User: The target is a Fido domain-containing protein from Hypocreales, possibly just one domain of it: MSASVFRFLTTKQVKRLYDAHIARVQPTQPTYLESATYSPQQHKRYGEQDLFRLAGVLAQKIILNHAYQDGNKRISLLAADIFLKINGYQLQSELFYSRRPRPAATERPRRCCNDPVGR

The starting design is a 70-residue minibinder: DRERVLEKIRELREEIESLKKKAKSPEEKEKVKRIERFLTFISAIQNVLDPEDIERMLQSLINAIEKYLQ

Here is the predicted structure of the unmutated complex.
């Protein structure tokens, strides 16, 4: 089987996404952010070939590593979305992911994005 | 609860496998593939988001499966 060639986000790109969409602050744990953003590439090297699982790894590691004081869920989902987009896929366009009549939860992707919700 | 979320993921995985066996046209196969991709992402992050958020994503997947069957 031929291996797919994927584009991976760098730590610098993730910081730019955070600054543009959440707040202009530096990660409180910059080394942990680096580890999280590199993790999909390591998983690919060890045999993971599913792009959507790699996107999940990126989001999971950003959250678990707690690289910022706040907004880790928001940046994790944004980064996964952008990671898929630079590889030709869209997380939201893969499904009818829409705002449901709300629970609080209600909340949804905000903004075109989200975590909705006051969350 | 988390255990309920995991059970729903397992049930949806089984349903998707059944849909893969039924899909015949390239269009049908692509729709099932897109549904499977979303479940793969949800499964990878389910342990780090609140169960309520995961259930919302799973409901979106359920709605997509229902639309496919129509």
């Amino acid at each position: 089987m031929s291996a797919s060639v994927f584009r991976f986000l760098t730590t610098k790109q993730v910081k730019r996404l955070y600054d543009a969409h959440i707040a202009r602050v530096q990660p409180t744990q910059p080394t942990y952010l680096e580890s999280a953003t590199y993790s999909p590439q390591q998983h690919k090297r060890y045999g993971e070939q599913d792009l959507f699982r790699l996107a999940g790894v990126l989001a999971q590691k950003i959250i678990l590593n707690h690289a910022y004081q706040d907004g880790n869920k928001r940046i994790s989902l944004l980064a996964a979305d952008i990671f898929l987009k630079i590889n030709g896929y869209q997380l939201q366009s893969e499904l009818f992911y829409s705002r449901r009549p709300r629970p609080a939860a209600t909340e949804r992707p905000r903004r075109c994005c989200n975590d909705p919700v006051g969350r | 609860d988390r255990e309920r979320v995991l059970e729903k993921i397992r049930e949806l995985r089984e349903e998707i496998e059944s849909l893969k066996k039924k899909a015949k046209s390239p269009e049908e196969k692509e729709k099932v593939k897109r549904i499977e991709r979303f479940l793969t992402f949800i499964s990878a992050i389910q342990n780090v988001l609140d169960p309520e958020d995961i259930e919302r994503m799973l409901q979106s997947l359920i709605n997509a499966i229902e639309k496919y069957l129509q």

How does it sit on the target?

Reply: The predictions give it no reliable placement, so it has no contacts to describe. Every structure here, and every gain, loss or tie, is computed rather than measured.

User: What happens with the binder swaps F38L, I45L and L61F?

Reply: The variant ranks worse, so the starting design remains the baseline. All three positions, in helices 2 and 3, stay hydrophobic but change shape. Neither design docks convincingly, so contacts cannot explain the drop.

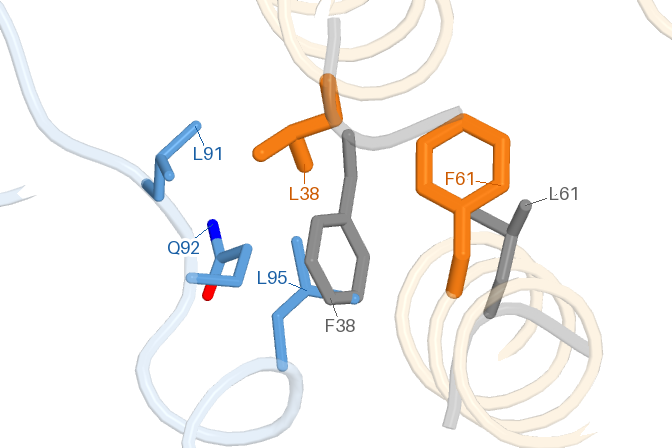
F38L and L61F with target L91, Q92 and L95, showing old side chains in gray, new ones in orange and target residues in blue. Dashes in these pictures mark polar contacts in a single prediction; a bond that most other predictions lack is treated as absent in the text.

User: And I35N, R56V and K67R?

Reply: Computed binding is about the same, and none is kept. Helix 2 gains a polar group and helix 3 loses a positive charge, but the placement remains uncertain.

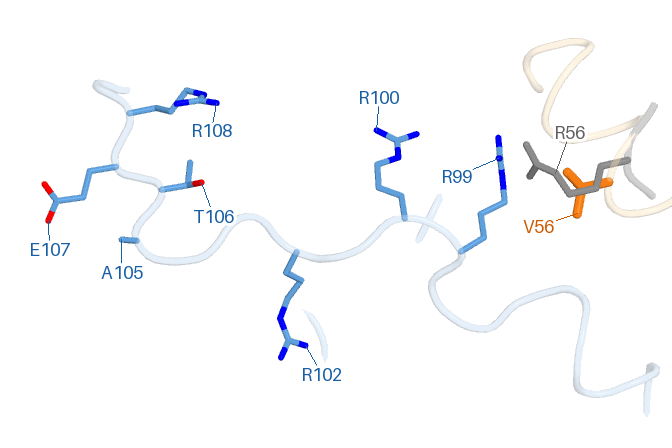
R56V with target residues including R99, R100 and R102.

User: What about R56V with F41Q and L49R?

Reply: This set is predicted to weaken binding and is dropped. Making two hydrophobic side chains polar may remove useful packing surface, though without a dependable pose that is a guess.

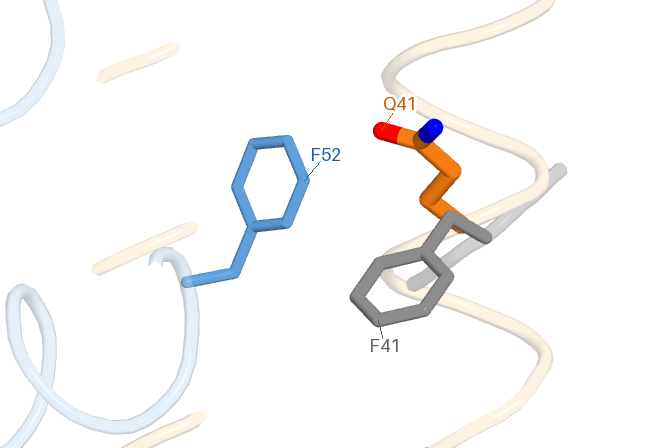
F41Q with target F52, the old binder laid onto the new pose.

User: How do F41H and A44S fare?

Reply: Computed binding goes down, leaving the baseline unchanged. Both swaps make helix 2 more polar, and again there is no trustworthy interface to interpret.

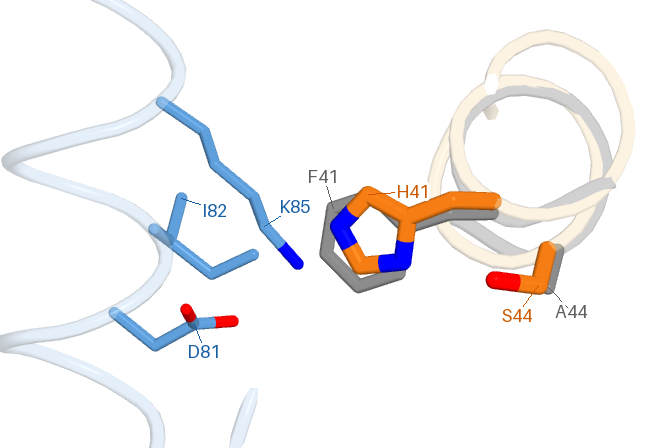
F41H and A44S with target D81, I82 and K85, the old binder laid onto the new pose.

User: What do R37N, T40N and D50P do?

Reply: The variant ranks better and becomes the baseline, now with a credible pose. On helix 2, N37 rests against target F52, while N40 packs against target R53 and hydrogen-bonds to it. The binder's loop residue P50 makes no lasting contact. Removing an arginine near target R53 might ease repulsion, but the swaps come together, so none can take the credit.

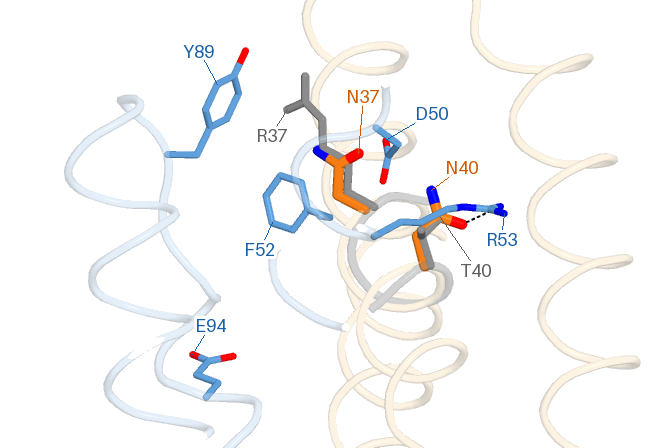
R37N and T40N with target D50, F52 and R53.

User: From there, N37D and Q70E?

Reply: The modelled interaction gets weaker, so both are discarded. Binder N37 lies against target F52 in the baseline, and Q70, at the chain's end, has no stable partner. With the two acids, the pose becomes uncertain again. A carboxylate may be unwelcome near target F52 and D50, though Q70E could also contribute.

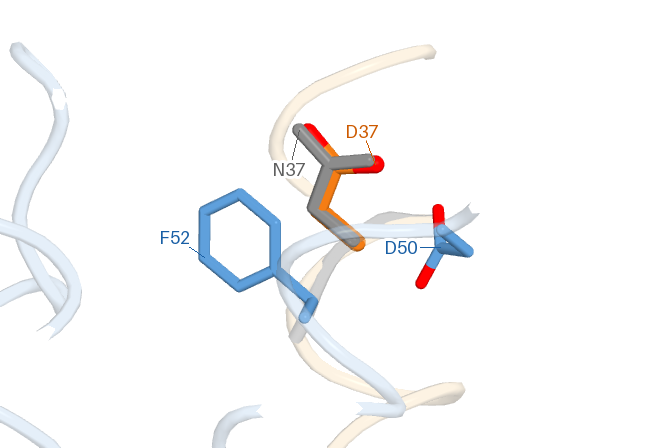
N37D with target D50 and F52.

User: What if N40T restores the threonine?

Reply: The ranking hardly moves, and the baseline keeps N40. Threonine gives up the hydrogen bond to target R53 but packs against it and target F52. The pose shifts, and binder R13 no longer sits close to the like-charged R53. These changes may offset each other, and the hydrogen bond appears dispensable.

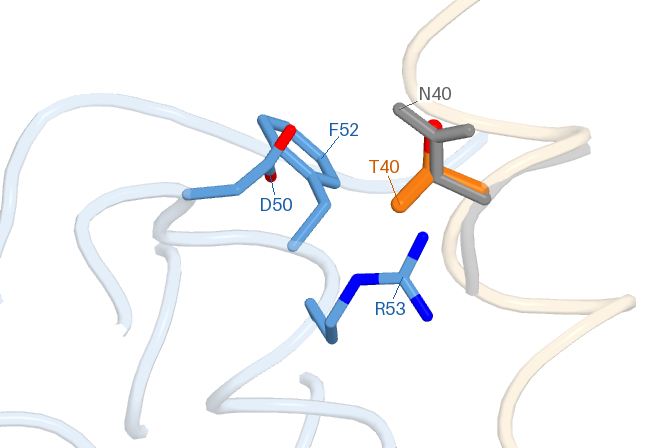
N40T with target D50, F52 and R53.

User: And A44V?

Reply: It is predicted to strengthen binding greatly and joins the baseline. Alanine, on helix 2, touches only target G56. Valine reaches target R53, G56, V57 and Q60, with a backbone hydrogen bond to Q60 as well. Glycine has no side chain, so it probably leaves a hollow on the target helix that valine fills better than alanine.

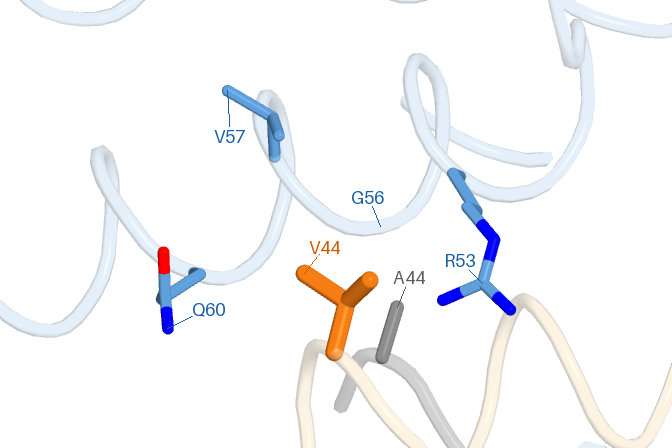
A44V with target R53, G56, V57 and Q60.

User: What does S60K do on helix 3?

Reply: Computed binding stays roughly level, so it is not adopted here. Serine grazes target F96, and lysine only brushes target L95 and F96, while binder F38 loses its packing against F96. The longer side chain finds no firm partner.

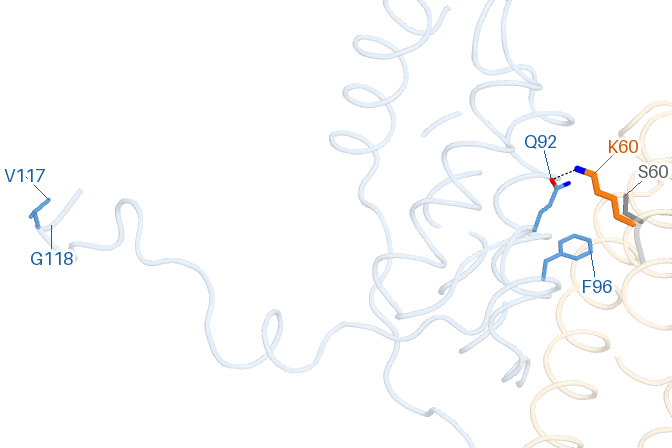
S60K with target residues including Q92 and F96.

User: How about F38L with R56K?

Reply: No real change in affinity is expected, and the baseline stands. Binder F38 packs against target L91 and F96, whereas leucine meets L91 and L95, so this patch seems to accept either hydrophobic group. Binder R56 lies near the like-charged target K73, and its replacement has no persistent contact. Losing that proximity brings no net gain in this pair.

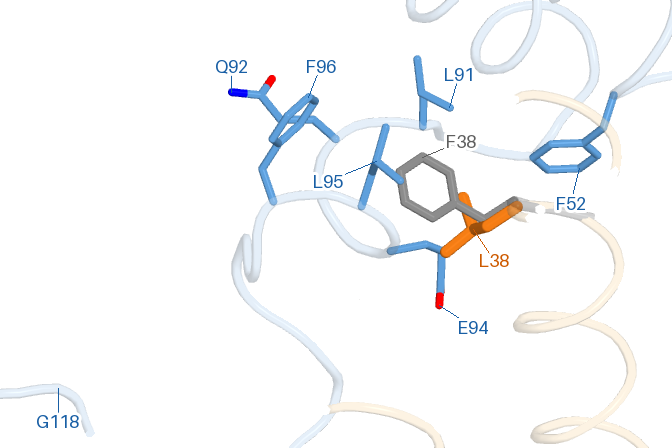
F38L with target residues including L91, L95 and F96.

User: And K31L together with S60K?

Reply: Computed binding goes up, and both enter the baseline. Binder K31 only skims target L95, but leucine packs against it, a natural hydrophobic match. Where binder S60 grazes target F96, K60 now hydrogen-bonds to target Q92 and Y97 and lies along Y97. Binder R34 also gains a hydrogen bond to target S93, and binder I35 settles against F96. Since S60K alone is neutral, K31L seems to make the difference, though it may need the lysine alongside it.

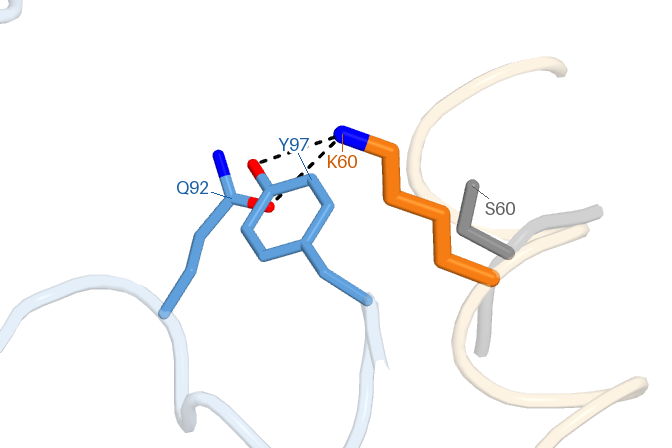
S60K with target Q92 and Y97, the old binder laid onto the new pose.

User: What comes of I35F, I45L and L49W?

Reply: They are expected to reduce affinity sharply and are not kept. Position 35 trades packing against target F96 for a faint touch on L95. Position 45 moves from target G56 to A59 and Q60, and tryptophan in the loop adds target L77 to I63 and K73.

The pose shifts. Binder R34 and F38 pick up target E94 and L95, but lose S93 and F96 respectively, and binder L31 leaves L95. Extra bulk may displace the helix, though no single swap can be blamed.

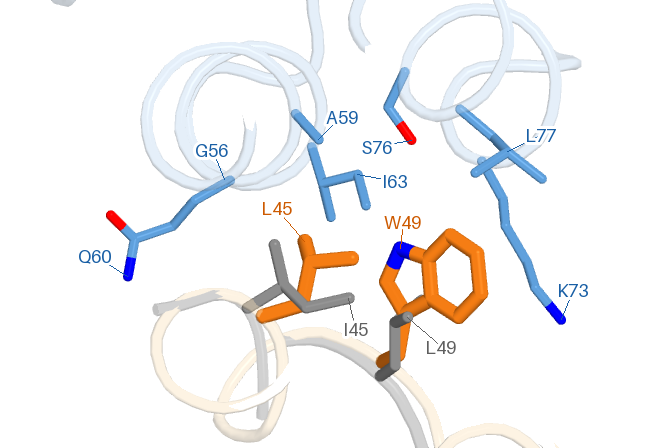
I45L and L49W with target residues including G56, A59, Q60, I63, K73 and L77.

User: What about S43P?

Reply: It ranks far worse, so serine stays. Neither residue holds a contact with the target, yet the pose shifts. Binder F38 gains target L95, while binder L31, R34 and I35 lose L95, S93 and F96. Proline lacks the backbone NH needed for helical hydrogen bonding, so it probably distorts helix 2.

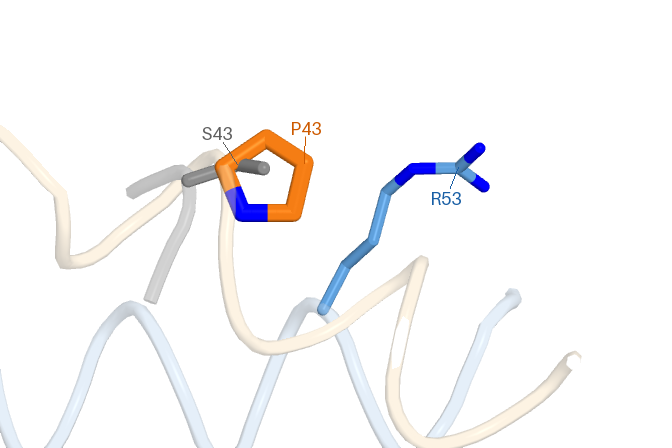
S43P with target R53.

User: And F38E?

Reply: The modelled interaction gets much weaker, and F38 is retained. Phenylalanine packs against target L91, Q92 and F96. Glutamate hydrogen-bonds to the Q92 backbone and touches Q92 and L95, but abandons L91 and F96. In the shifted pose, binder K60 gains a hydrogen bond to the target E94 backbone, while binder L31, R34 and I35 again lose their partners. Given the earlier tolerance of leucine, the likely problem is a charge in a hydrophobic patch.

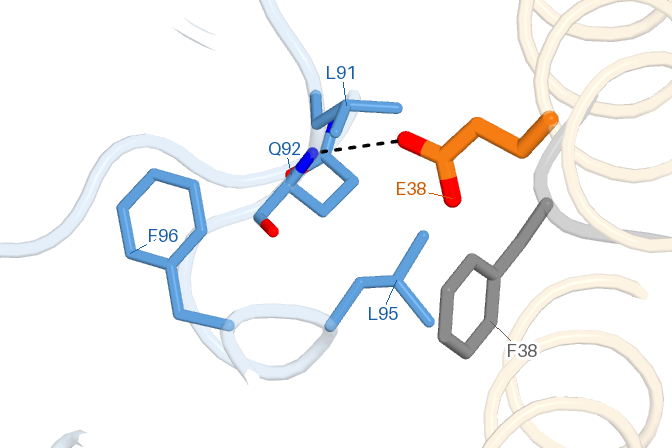
F38E with target L91, Q92, L95 and F96.

User: How do E27P, N47R and L61I compare?

Reply: They rank about even with the baseline, which stays. Position 27 makes no sustained contact either way, and proline may be tolerated because it falls near the start of helix 2. Arginine in the loop loses N47's hydrogen bond to target Q60. Isoleucine at 61 has less contact with target F96 than leucine, but binder K60 now packs there, perhaps compensating.

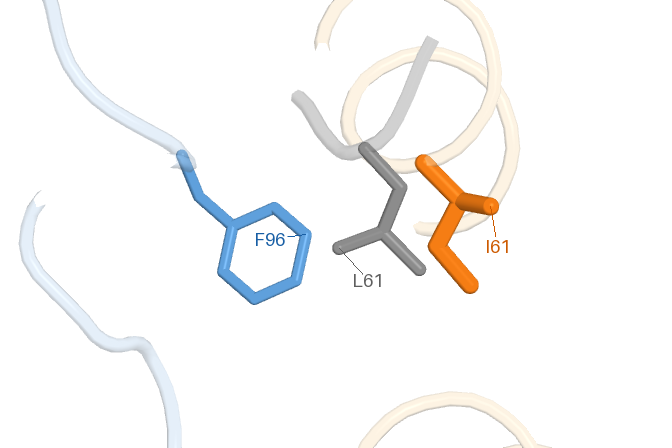
L61I with target F96.

User: What does V48Y do?

Reply: It is predicted to weaken binding and is set aside. Valine, in the loop, nestles against target Q60, I63 and L64, whereas tyrosine loses L64. Binder V44 also loses its packing on Q60, and binder N47 its hydrogen bond there. The ring seems too large for this spot.

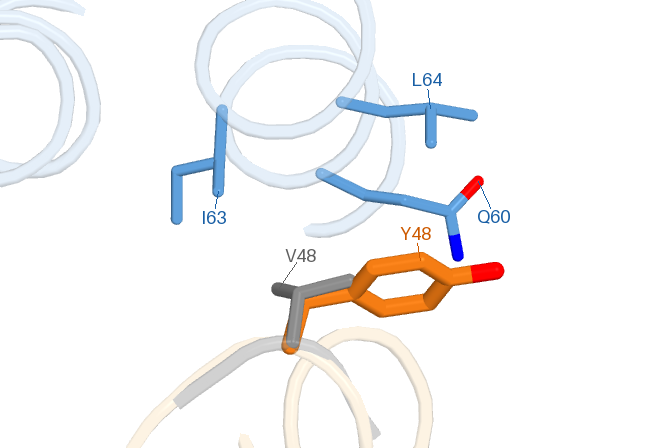
V48Y with target Q60, I63 and L64.

User: Which design is best overall, and what does this target want?

Reply: The best carries K31L, R37N, T40N, A44V, D50P and S60K. It ranks far better than the start and has a confidently predicted interface: DRERVLEKIRELREEIESLKKKAKSPEEKELVKRIENFLNFISVIQNVLPPEDIERMLQKLINAIEKYLQ

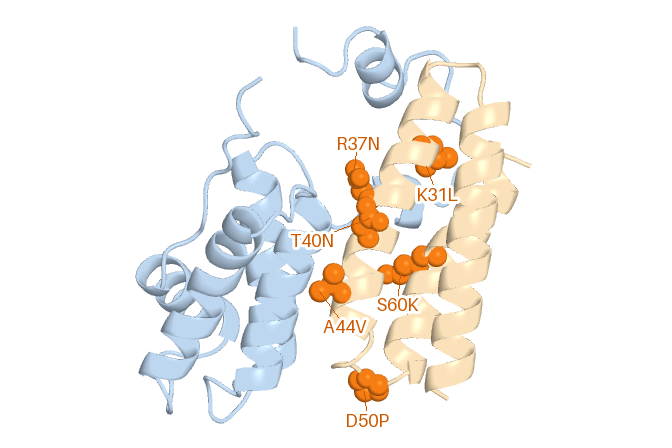
The final complex, with the target pale blue, the binder pale orange and side chains that differ from the start as orange spheres.

The predictions favor an unbroken helix 2 with a hydrophobic face. Binder V44 covers the target surface around G56, beside I45 and F41, which reaches target F52, A55, A59, L77, A80 and L91. Binder L31, I35 and F38, supported by L61 and A64, cover the target's L91, L95 and F96 patch. In the loop, compact V48 and L49 meet target I63.

Polar contacts line the edges: binder R34 with target S93, N47 with Q60, K60 with Q92 and Y97, D53 with K73, and K67 with the S98 and R99 backbone. Most are not tested individually. Neutral polar residues suit binder positions 37 and 40, with asparagine or threonine comparable at 40.

The predictions argue against proline in the middle of helix 2, glutamate at 38 and a large ring at 48. Less certainly, since these swaps come in groups, they also disfavor an acid at 37, polar residues at 41 and added bulk at 35 and 49.